# Designing a Minibinder for a Lotus Phytocyanin Domain: Reading an Interface Swap by Swap

## The chemical problem

The target is a phytocyanin domain-containing protein from the sacred lotus, Nelumbo nucifera. Its binding site mixes three kinds of chemistry: oily side chains on the strands, charged side chains among them, and loops whose backbone can hydrogen-bond. A binder must cover the first, pair with the second and satisfy the third, all in one pose.

Target sequence: MAKTQIYLFLFAVMGCILMSPSSSTFIHVVGGSFGWGIPDNTTFYQDWAKPRTFGVGDKLVFLYRTGVHDVLEVSQKDFKACTQNNVTAMHFAGPTILELTEPGDHYYYCGVGAHCEAGQKLKITVCNKLGSSGHHSHN

Starting binder, 92 residues: QEPTLKFKGKEYTSSQLKEMIDELNEEMDENEDNLAKALLDFMKKHDFSPEDFAKFIIEGRKFHKANGKPSIKIDGEERDLKFIEEDLLEAQ

Predicted starting complex, target first:
């Protein structure tokens, strides 16, 4: 075994979990028991996401009643500012189920009222599958 | 003669799909403090795996869209459905 391959594997484990070729689809219930709503503190969804690993092929489940919340997929700039200048997708029917098809950073928030400003927003980082590269790139 | 979605050996009309969503909403109302439990209870009642649940919701929304008029895609199936309904109301 080459030393270079061992170091690359160790770094991948520290940053992202490598998924096997027969990887299971993991379904993440955003916010767990609380679901998708206005949190008591603005770090709630980031704290939920922090111990988790998200891979291409996984799904997110946003549990909420239609009309009370929604799910907007947005740019990093809009996420930080809770603005809607460049919304890439809008989902108004609860529950919202999204498949993670592209690696990298993804940003979501509720566009109802001031819910984003109150902390109803989520950033995740999606990892590639083991041996996957450049598959179905979307930018 | 009414169109149906076939899923796991059962057939669902559009109104039966709405009843399934209403049932999930009732589970969430009964489990306000644990929405993940509401989802799991709904899945157990219908013998859905996590994959079955996800496909059921996704395919149900595609089925509902297919029973309406095609529209310009902006991204988001729910947006398309609302747009179509608004056009029908204005047509009177």
């Amino acid at each position: 075994m080459a030393k270079t391959q061992i170091y690359l594997f160790l770094f991948a484990v520290m940053g992202c979990i490598l998924m096997s070729p027969s990887s299971s689809t993991f379904i993440h219930v955003v916010g767990g028991s609380f679901g998708w709503g206005i949190p008591d503190n603005t770090t709630f969804y980031q704290d939920w996401a922090k111990p988790r690993t998200f891979g291409v092929g996984d799904k997110l489940v946003f549990l909420y009643r239609t009309g009370v919340h929604d799910v907007l997929e947005v740019s990093q700039k809009d996420f930080k500012a809770c603005t809607q200048n460049n919304v890439t997708a809008m989902h108004f029917a609860g529950p919202t189920i999204l498949e993670l098809t592209e690696p990298g950073d993804h940003y979501y928030y509720c566009g109802v009222g001031a819910h984003c400003e109150a902390g109803q927003k989520l950033k995740i980082t999606v990892c590639n599958k083991l041996g996957s590269s450049g598959h179905h790139s979307h930018n | 003669q009414e169109p149906t979605l076939k899923f796991k050996g059962k057939e669902y009309t559009s109104s039966q799909l709405k009843e399934m969503i209403d049932e999930l909403n009732e589970e969430m109302d009964e489990n306000e403090d644990n929405l993940a439990k509401a989802l799991l209870d709904f899945m157990k009642k219908h013998d859905f795996s996590p994959e079955d649940f996800a496909k059921f919701i996704i395919e149900g929304r595609k089925f509902h869209k297919a029973n309406g008029k095609p529209s310009i895609k902006i991204d988001g199936e729910e947006r398309d459905l609302k747009f179509i309904e608004e056009d029908l109301l204005e047509a009177q």

In the starting model, binder helix 1 places L24 on target P95 and pairs D29 with target R65. Binder L35 and L39, on helix 2, cover target L63. On helix 3, binder F53, A54 and I57 meet target I97, while R61 hydrogen-bonds to the backbone of target A93 and P95.

Both the structures and the effects on binding described here are computed, not measured in an experiment. Each candidate is compared with the running best, which changes only when a candidate is predicted to beat it.

## Candidate 1: D to R at position 75, R to W at position 79

D to R at position 75 and R to W at position 79 are evaluated together for their effect on binding to the target, and the computed call is neutral. The running best stays as it is. Both positions lie in a binder loop, and neither has a steady target contact before or after. The pose shifts, and binder I57 gains a contact with target P95. Changing charge here probably matters little because these side chains do not reach the target.

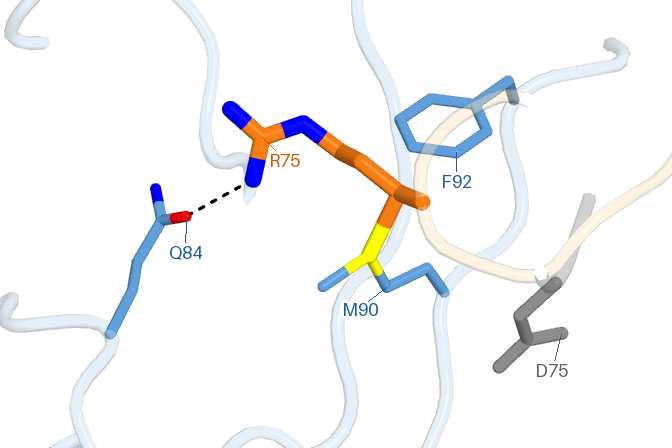
Close-up of D75R, with the old side chain gray, the new one orange and target residues Q84, M90 and F92 blue; the old binder is laid onto the new pose. Only one of the repeated predictions is pictured each time, with dashes for its possible hydrogen bonds; only those that persist from model to model count as bonds in the text.

## Candidate 2: L to Y at position 81

Upon L to Y at position 81, the complex with the target is predicted to form far more readily, so Y81 is carried forward. The position is on binder strand 3. The swap replaces an oily side chain with an aromatic one that also carries a hydroxyl. Neither L81 nor Y81 shows a steady target contact in this comparison, so the contacts do not explain the size of the gain.

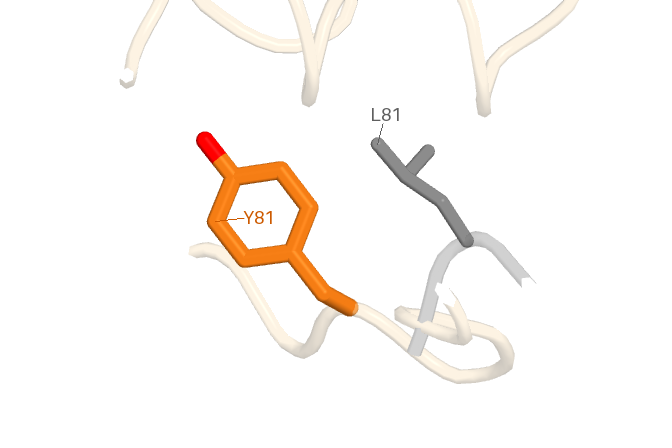
Close-up of L81Y, with the old binder laid onto the new pose and no target residue close enough to be drawn.

## Candidate 3: L to T at position 35

Relative to the running best, L to T at position 35 makes the predicted interaction with the target much weaker, and the swap is dropped. On helix 2, L35 covers target F34, G35 and L63, and its backbone hydrogen-bonds with that of S33. T35 keeps that backbone bond and adds a hydrogen bond to the backbone of F34, but of the packing only the contact with L63 remains. The likely reason is that threonine, smaller and more polar, offers less oily surface.

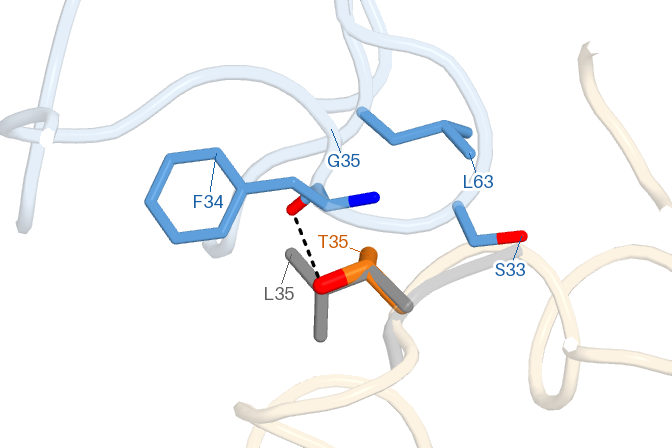
Close-up of L35T with target residues S33, F34, G35 and L63.

## Candidate 4: R to Y at position 61

With R to Y at position 61, predicted binding comes out much weaker than for the running best, which is kept. R61, on helix 3, hydrogen-bonds to the backbone of target A93, G94 and P95 and rests against A93. With Y61 the model no longer settles on a trustworthy placement, so no new contacts can be read. Tyrosine lacks arginine's positive charge and several polar groups, which may be what this loop misses.

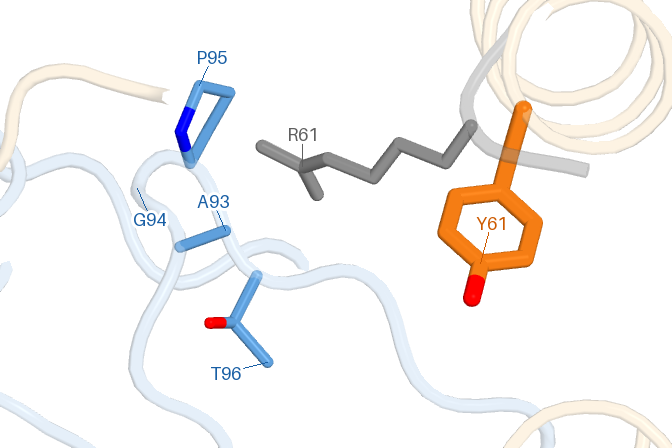
Close-up of R61Y, with the variant laid onto the earlier design's pose and target residues A93, G94, P95 and T96 drawn.

## Candidate 5: R to F at position 61, D to K at position 87

With R to F at position 61 and D to K at position 87, the binder is modelled as holding the target far less firmly, and neither swap is kept. R61 again starts with its hydrogen bonds to the A93, G94 and P95 backbone; D87, in a loop, starts with no steady contact. The variant's placement is unreliable. Phenylalanine cannot make R61's side-chain hydrogen bonds, a plausible cause, but the charge reversal at 87 came along and may contribute.

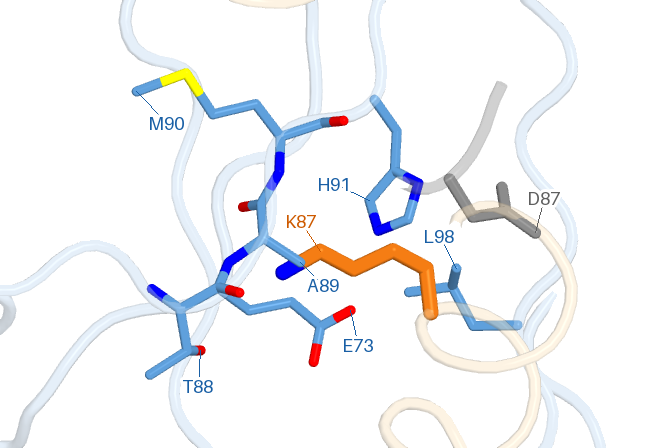
Close-up of D87K, with the variant laid onto the earlier design's pose and target residues E73, T88, A89, M90, H91 and L98 drawn.

## Candidate 6: D to Q at position 33, A to V at position 36, E to K at position 51, A to I at position 54

The predicted outcome of these four swaps is a large loss of binding to the target, and the running best stands. Beforehand, A54 on helix 3 packs against target K59 and I97. The others make only light contact: D33 with S33, A36 with G32, S33 and L63, and E51 with I27. Afterwards no dependable pose remains. The bulkier V36 and I54 might crowd the interface, but with four changes made together, none can be singled out.

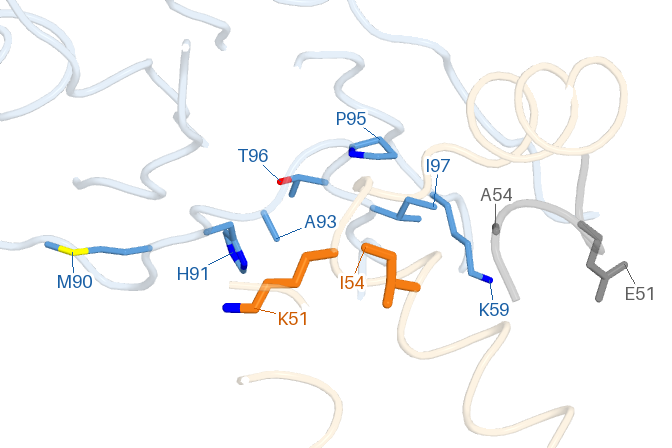
Close-up of A54I and E51K, with the variant laid onto the earlier design's pose and target residues including K59, A93, P95, T96 and I97 drawn.

## Candidate 7: F to Y at position 53, E to D at position 86

F to Y at position 53 and E to D at position 86 are evaluated for their effect on binding to the target, and the predicted call is strongly unfavorable. The running best is unchanged. F53, on helix 3, packs against target I97, while E86, in a loop, has no steady contact. The variant has no pose worth interpreting. Tyrosine's added hydroxyl may suit this oily spot poorly, though the swap at 86 cannot be excluded.

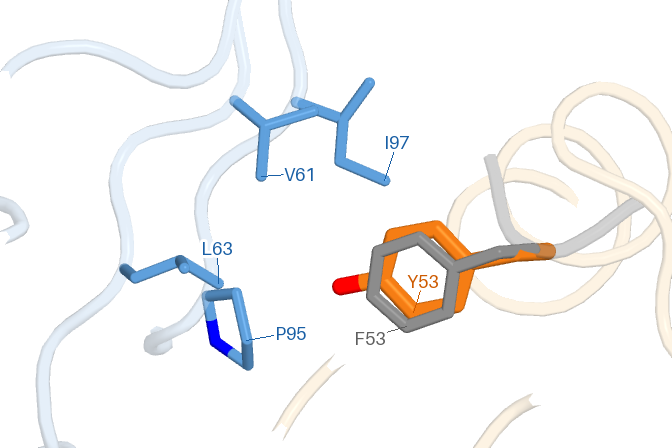
Close-up of F53Y with target residues V61, L63, P95 and I97.

## Candidate 8: N to Q at position 25, I to N at position 84

Upon N to Q at position 25 and I to N at position 84, the complex with the target is predicted to form more readily, and both swaps are carried forward. On helix 1, Q25 keeps N25's contact with target R65 and adds hydrogen bonds to T66 and to the backbone of G94. In the loop, N84 gains a backbone-to-backbone hydrogen bond with I27. Glutamine's longer side chain may help it reach, but the pair was not separated.

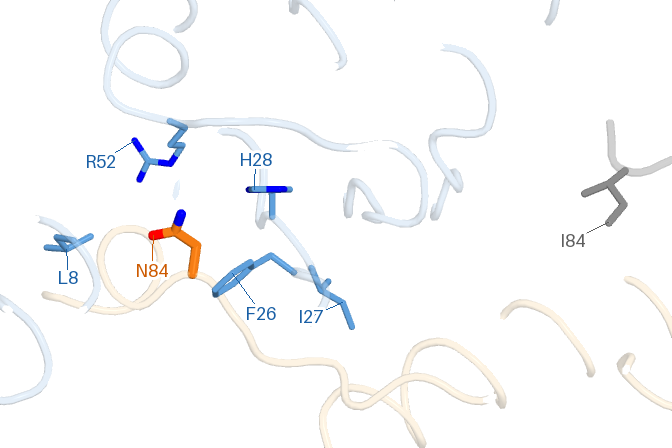
Close-up of I84N, with the old binder laid onto the new pose and target residues L8, F26, I27, H28 and R52 drawn.

## Candidate 9: G to E at position 76

Relative to the running best, G to E at position 76 makes the predicted interaction with the target neither stronger nor weaker, so the swap is not kept. This loop position has no steady target contact with either residue. The new negative charge probably finds no partner here.

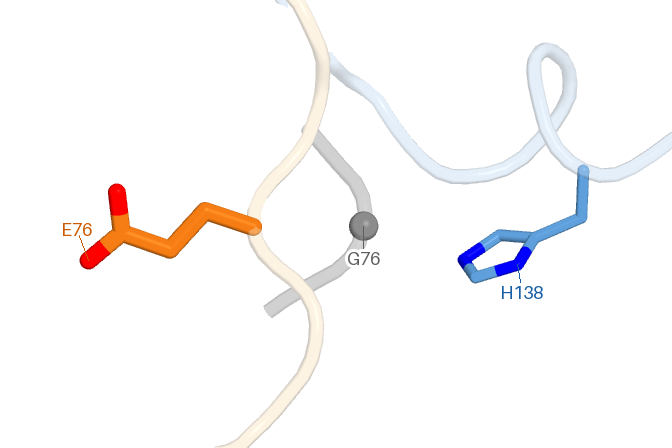
Close-up of G76E with target residue H138.

## Candidate 10: F to G at position 83

With F to G at position 83, predicted binding comes out much weaker than for the running best, which stays. F83, on strand 3, packs against target I27 and V29; G83 has no steady contact. The pose also shifts: binder N34, A54 and Y81 lose contacts with target S33, K59 and T25 respectively, while A36 gains one with S33. Removing a large aromatic side chain likely leaves the oily strand uncovered.

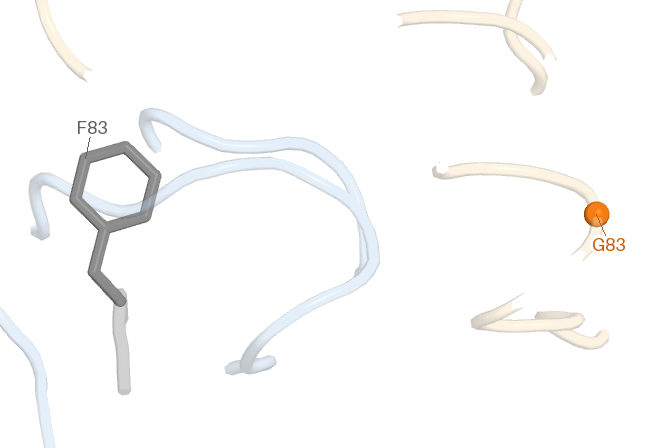
Close-up of F83G, with the old binder laid onto the new pose and no target residue close enough to be drawn.

## Candidate 11: I to V at position 57, R to P at position 61

With I to V at position 57 and R to P at position 61, the binder is modelled as holding the target far less firmly, and both swaps are dropped. V57 still packs against target I97 and adds P95. P61 loses every steady contact R61 had, including its hydrogen bonds to the A93 and P95 backbone. Elsewhere, Y81 loses a hydrogen bond to K59. Losing arginine's polar, charged side chain is the likelier cause, though the swaps were not tested apart.

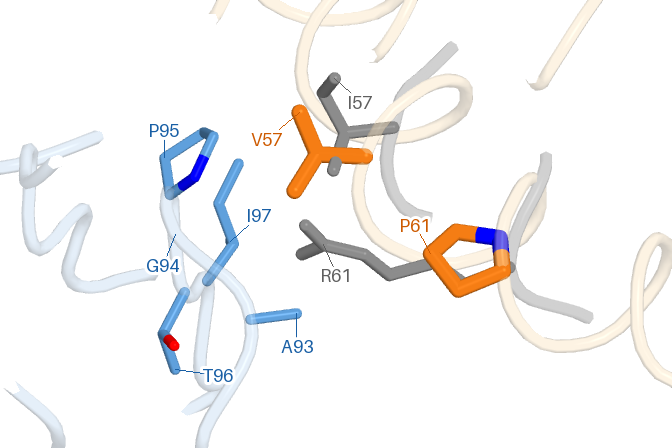
Close-up of R61P and I57V with target residues A93, G94, P95, T96 and I97.

## Candidate 12: L to K at position 89

The predicted outcome of L to K at position 89 is no real change in binding to the target, and the running best remains. Neither residue makes steady contact from this loop near the binder's end. Binder Q25 gains a hydrogen bond to the backbone of target T66, without a predicted benefit overall.

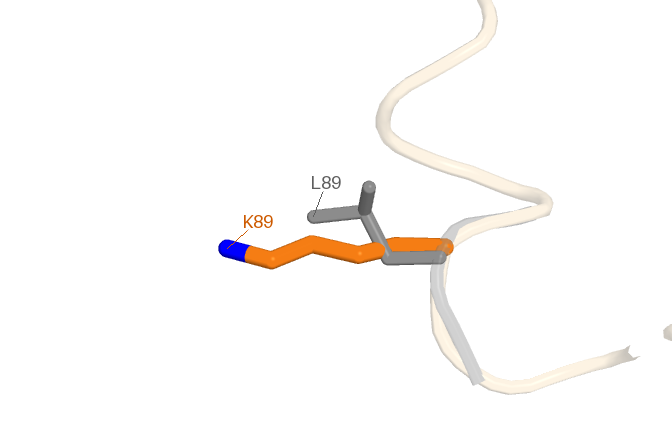
Close-up of L89K, with no target residue close enough to be drawn.

## Candidate 13: L to Y at position 35, F to I at position 53, F to L at position 83, D to E at position 87

These four swaps are evaluated for their effect on binding to the target, and the computed call is strongly unfavorable; none is kept. All four replace residues in contact. L35 covers target F34 and L63, F53 covers V61 and I97, and F83 covers I27 and V29. D87 now pairs with R52 and hydrogen-bonds to W48 and the V29 backbone. No reliable pose survives. Changed side-chain size may disturb the fit, but the blame cannot be divided.

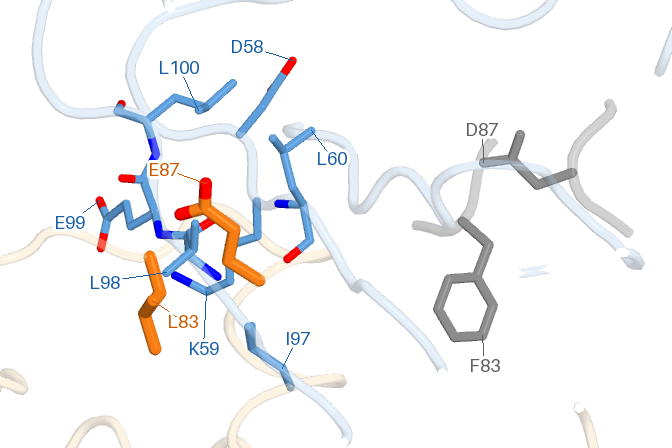
Close-up of D87E and F83L, with the variant laid onto the earlier design's pose and target residues including K59, I97 and E99 drawn.

## Candidate 14: A to G at position 36, I to E at position 58, G to E at position 76, A to P at position 91

Upon these four swaps, the complex with the target is predicted to form more readily, and all four are carried forward. On helix 3, E58 keeps I58's contacts with target K59 and I97 and adds a salt bridge to K59. G36 gains a backbone-to-backbone hydrogen bond with S33, E76 comes lightly near K59, and P91 touches nothing steadily. Against this, A54 and Y81 lose contacts with K59. Opposite charges at E58 and K59 offer a plausible reason, but the group shares the credit.

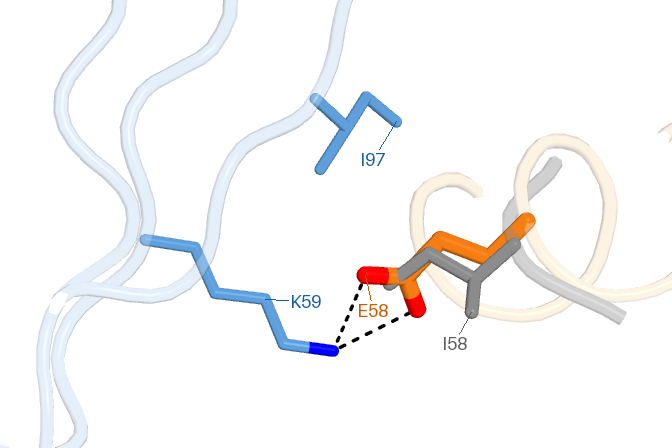
Close-up of I58E with target residues K59 and I97.

## Candidate 15: L to F at position 24, D to N at position 80

Relative to the running best, L to F at position 24 with D to N at position 80 makes the predicted interaction with the target neither stronger nor weaker. Neither is kept. F24, on helix 1, holds L24's contact with target P95 and adds L63. N80, on strand 3, stays lightly near T25 but leaves S23. Both residues at 24 are oily, which may be why the change costs nothing.

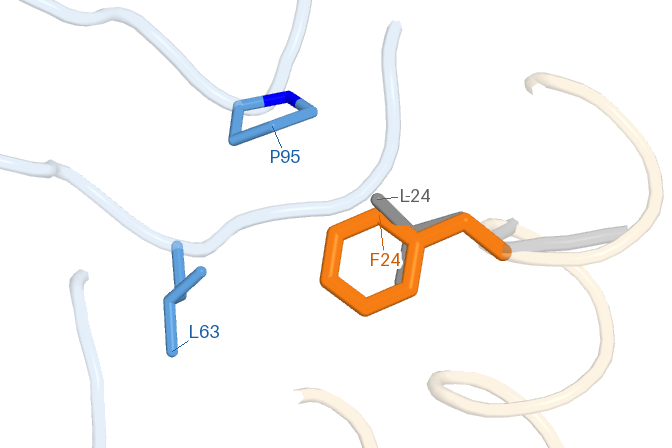
Close-up of L24F with target residues L63 and P95.

## Candidate 16: L to K at position 89

With L to K at position 89, now tried in the newer background, predicted binding comes out about equal to the running best, which stays. This time L89's backbone hydrogen-bonds to target S33, and K89 is left with only a light touch there. N84 gains a backbone bond with I27 and D87 a contact with W48, which may offset the loss.

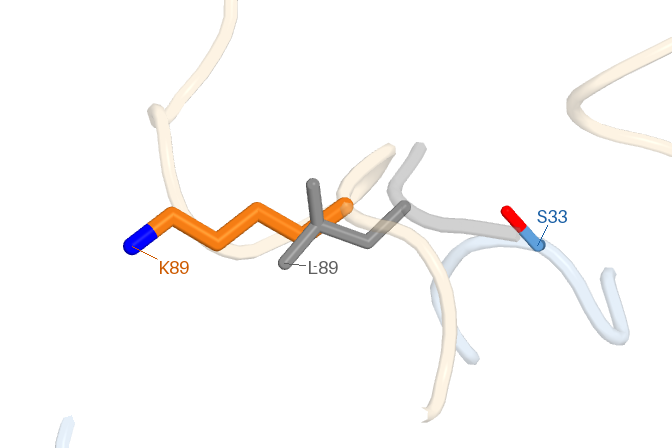
Close-up of L89K with target residue S33.

## Candidate 17: E to P at position 90

With E to P at position 90, the binder is predicted to hold the target just as firmly, and the running best is kept. E90 has no steady contact from its loop; P90 only grazes target S33. So slight a contact probably adds little.

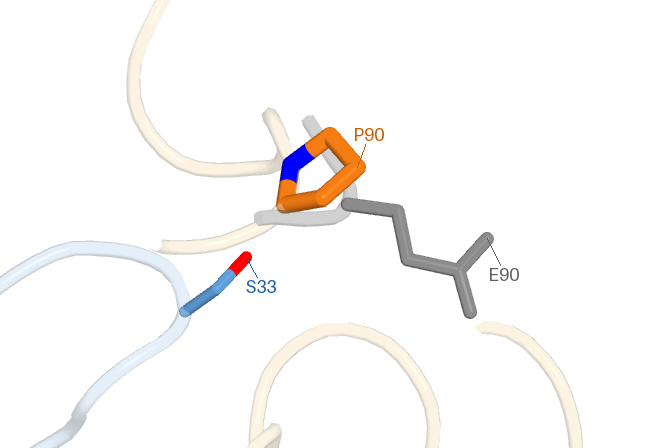
Close-up of E90P with target residue S33.

## Candidate 18: E to I at position 58, L to A at position 88

The predicted outcome of E to I at position 58 with L to A at position 88 is a loss of binding to the target, and both are dropped. I58 keeps its contact with target K59 but loses the salt bridge and the contact with I97. In the loop, A88 loses L88's packing on V29, and the pose shifts. Lost charge pairing and lost oily surface could each contribute; the pair does not say which dominates.

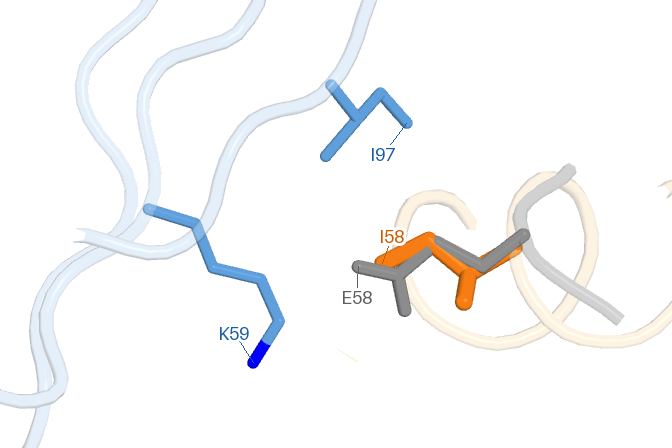
Close-up of E58I with target residues K59 and I97.

## The overall best

The last running best, set by candidate 14, is the overall best, and it is predicted to bind far better than the starting design. It carries Y81, Q25, N84, G36, E58, E76 and P91.

Final binder: QEPTLKFKGKEYTSSQLKEMIDELQEEMDENEDNLGKALLDFMKKHDFSPEDFAKFIEEGRKFHKANGKPSIKIDEEERDYKFNEEDLLEPQ

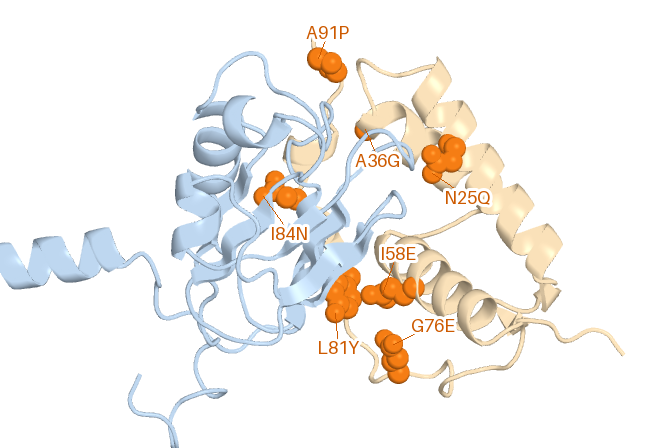
The whole final complex, with the target pale blue, the binder pale orange and the side chains that differ from the start shown as orange spheres.

## What this target wants from a binder

The predictions favor oily side chains over the target's oily strands. Binder L35 should stay large and nonpolar against L63, since threonine alone costs much. F83 should keep its bulk over I27 and V29, since glycine alone is just as harmful. F53 appears to belong against I97, though both of its replacements came with other swaps. Position 24 seems to accept leucine or phenylalanine near P95.

They also favor arginine at position 61, facing the backbone of A93, G94 and P95. Tyrosine alone, and phenylalanine or proline in company, all fare far worse.

For charge, a negative residue at 58 suits target K59: gaining it accompanies a gain and losing it a loss, though never in isolation. D29 facing R65, and D87 facing R52, look worth keeping; the first was never varied, and the second only alongside other swaps.

Tyrosine at 81 has the clearest single benefit. In the final model it lies against T25, I27 and K59, although the contacts at the time of the swap did not explain it. Glutamine at 25 is promising but was tested only with N84.

Positions 89 and 90 look tolerant, and E76 did nothing alone. R79 needs care: its replacement was neutral in the starting design, where it touched nothing, but in the final model it pairs with target E99. Above all, avoid trimming the oily contacts, removing R61, or changing several contact residues at once, which hides the cause of any failure.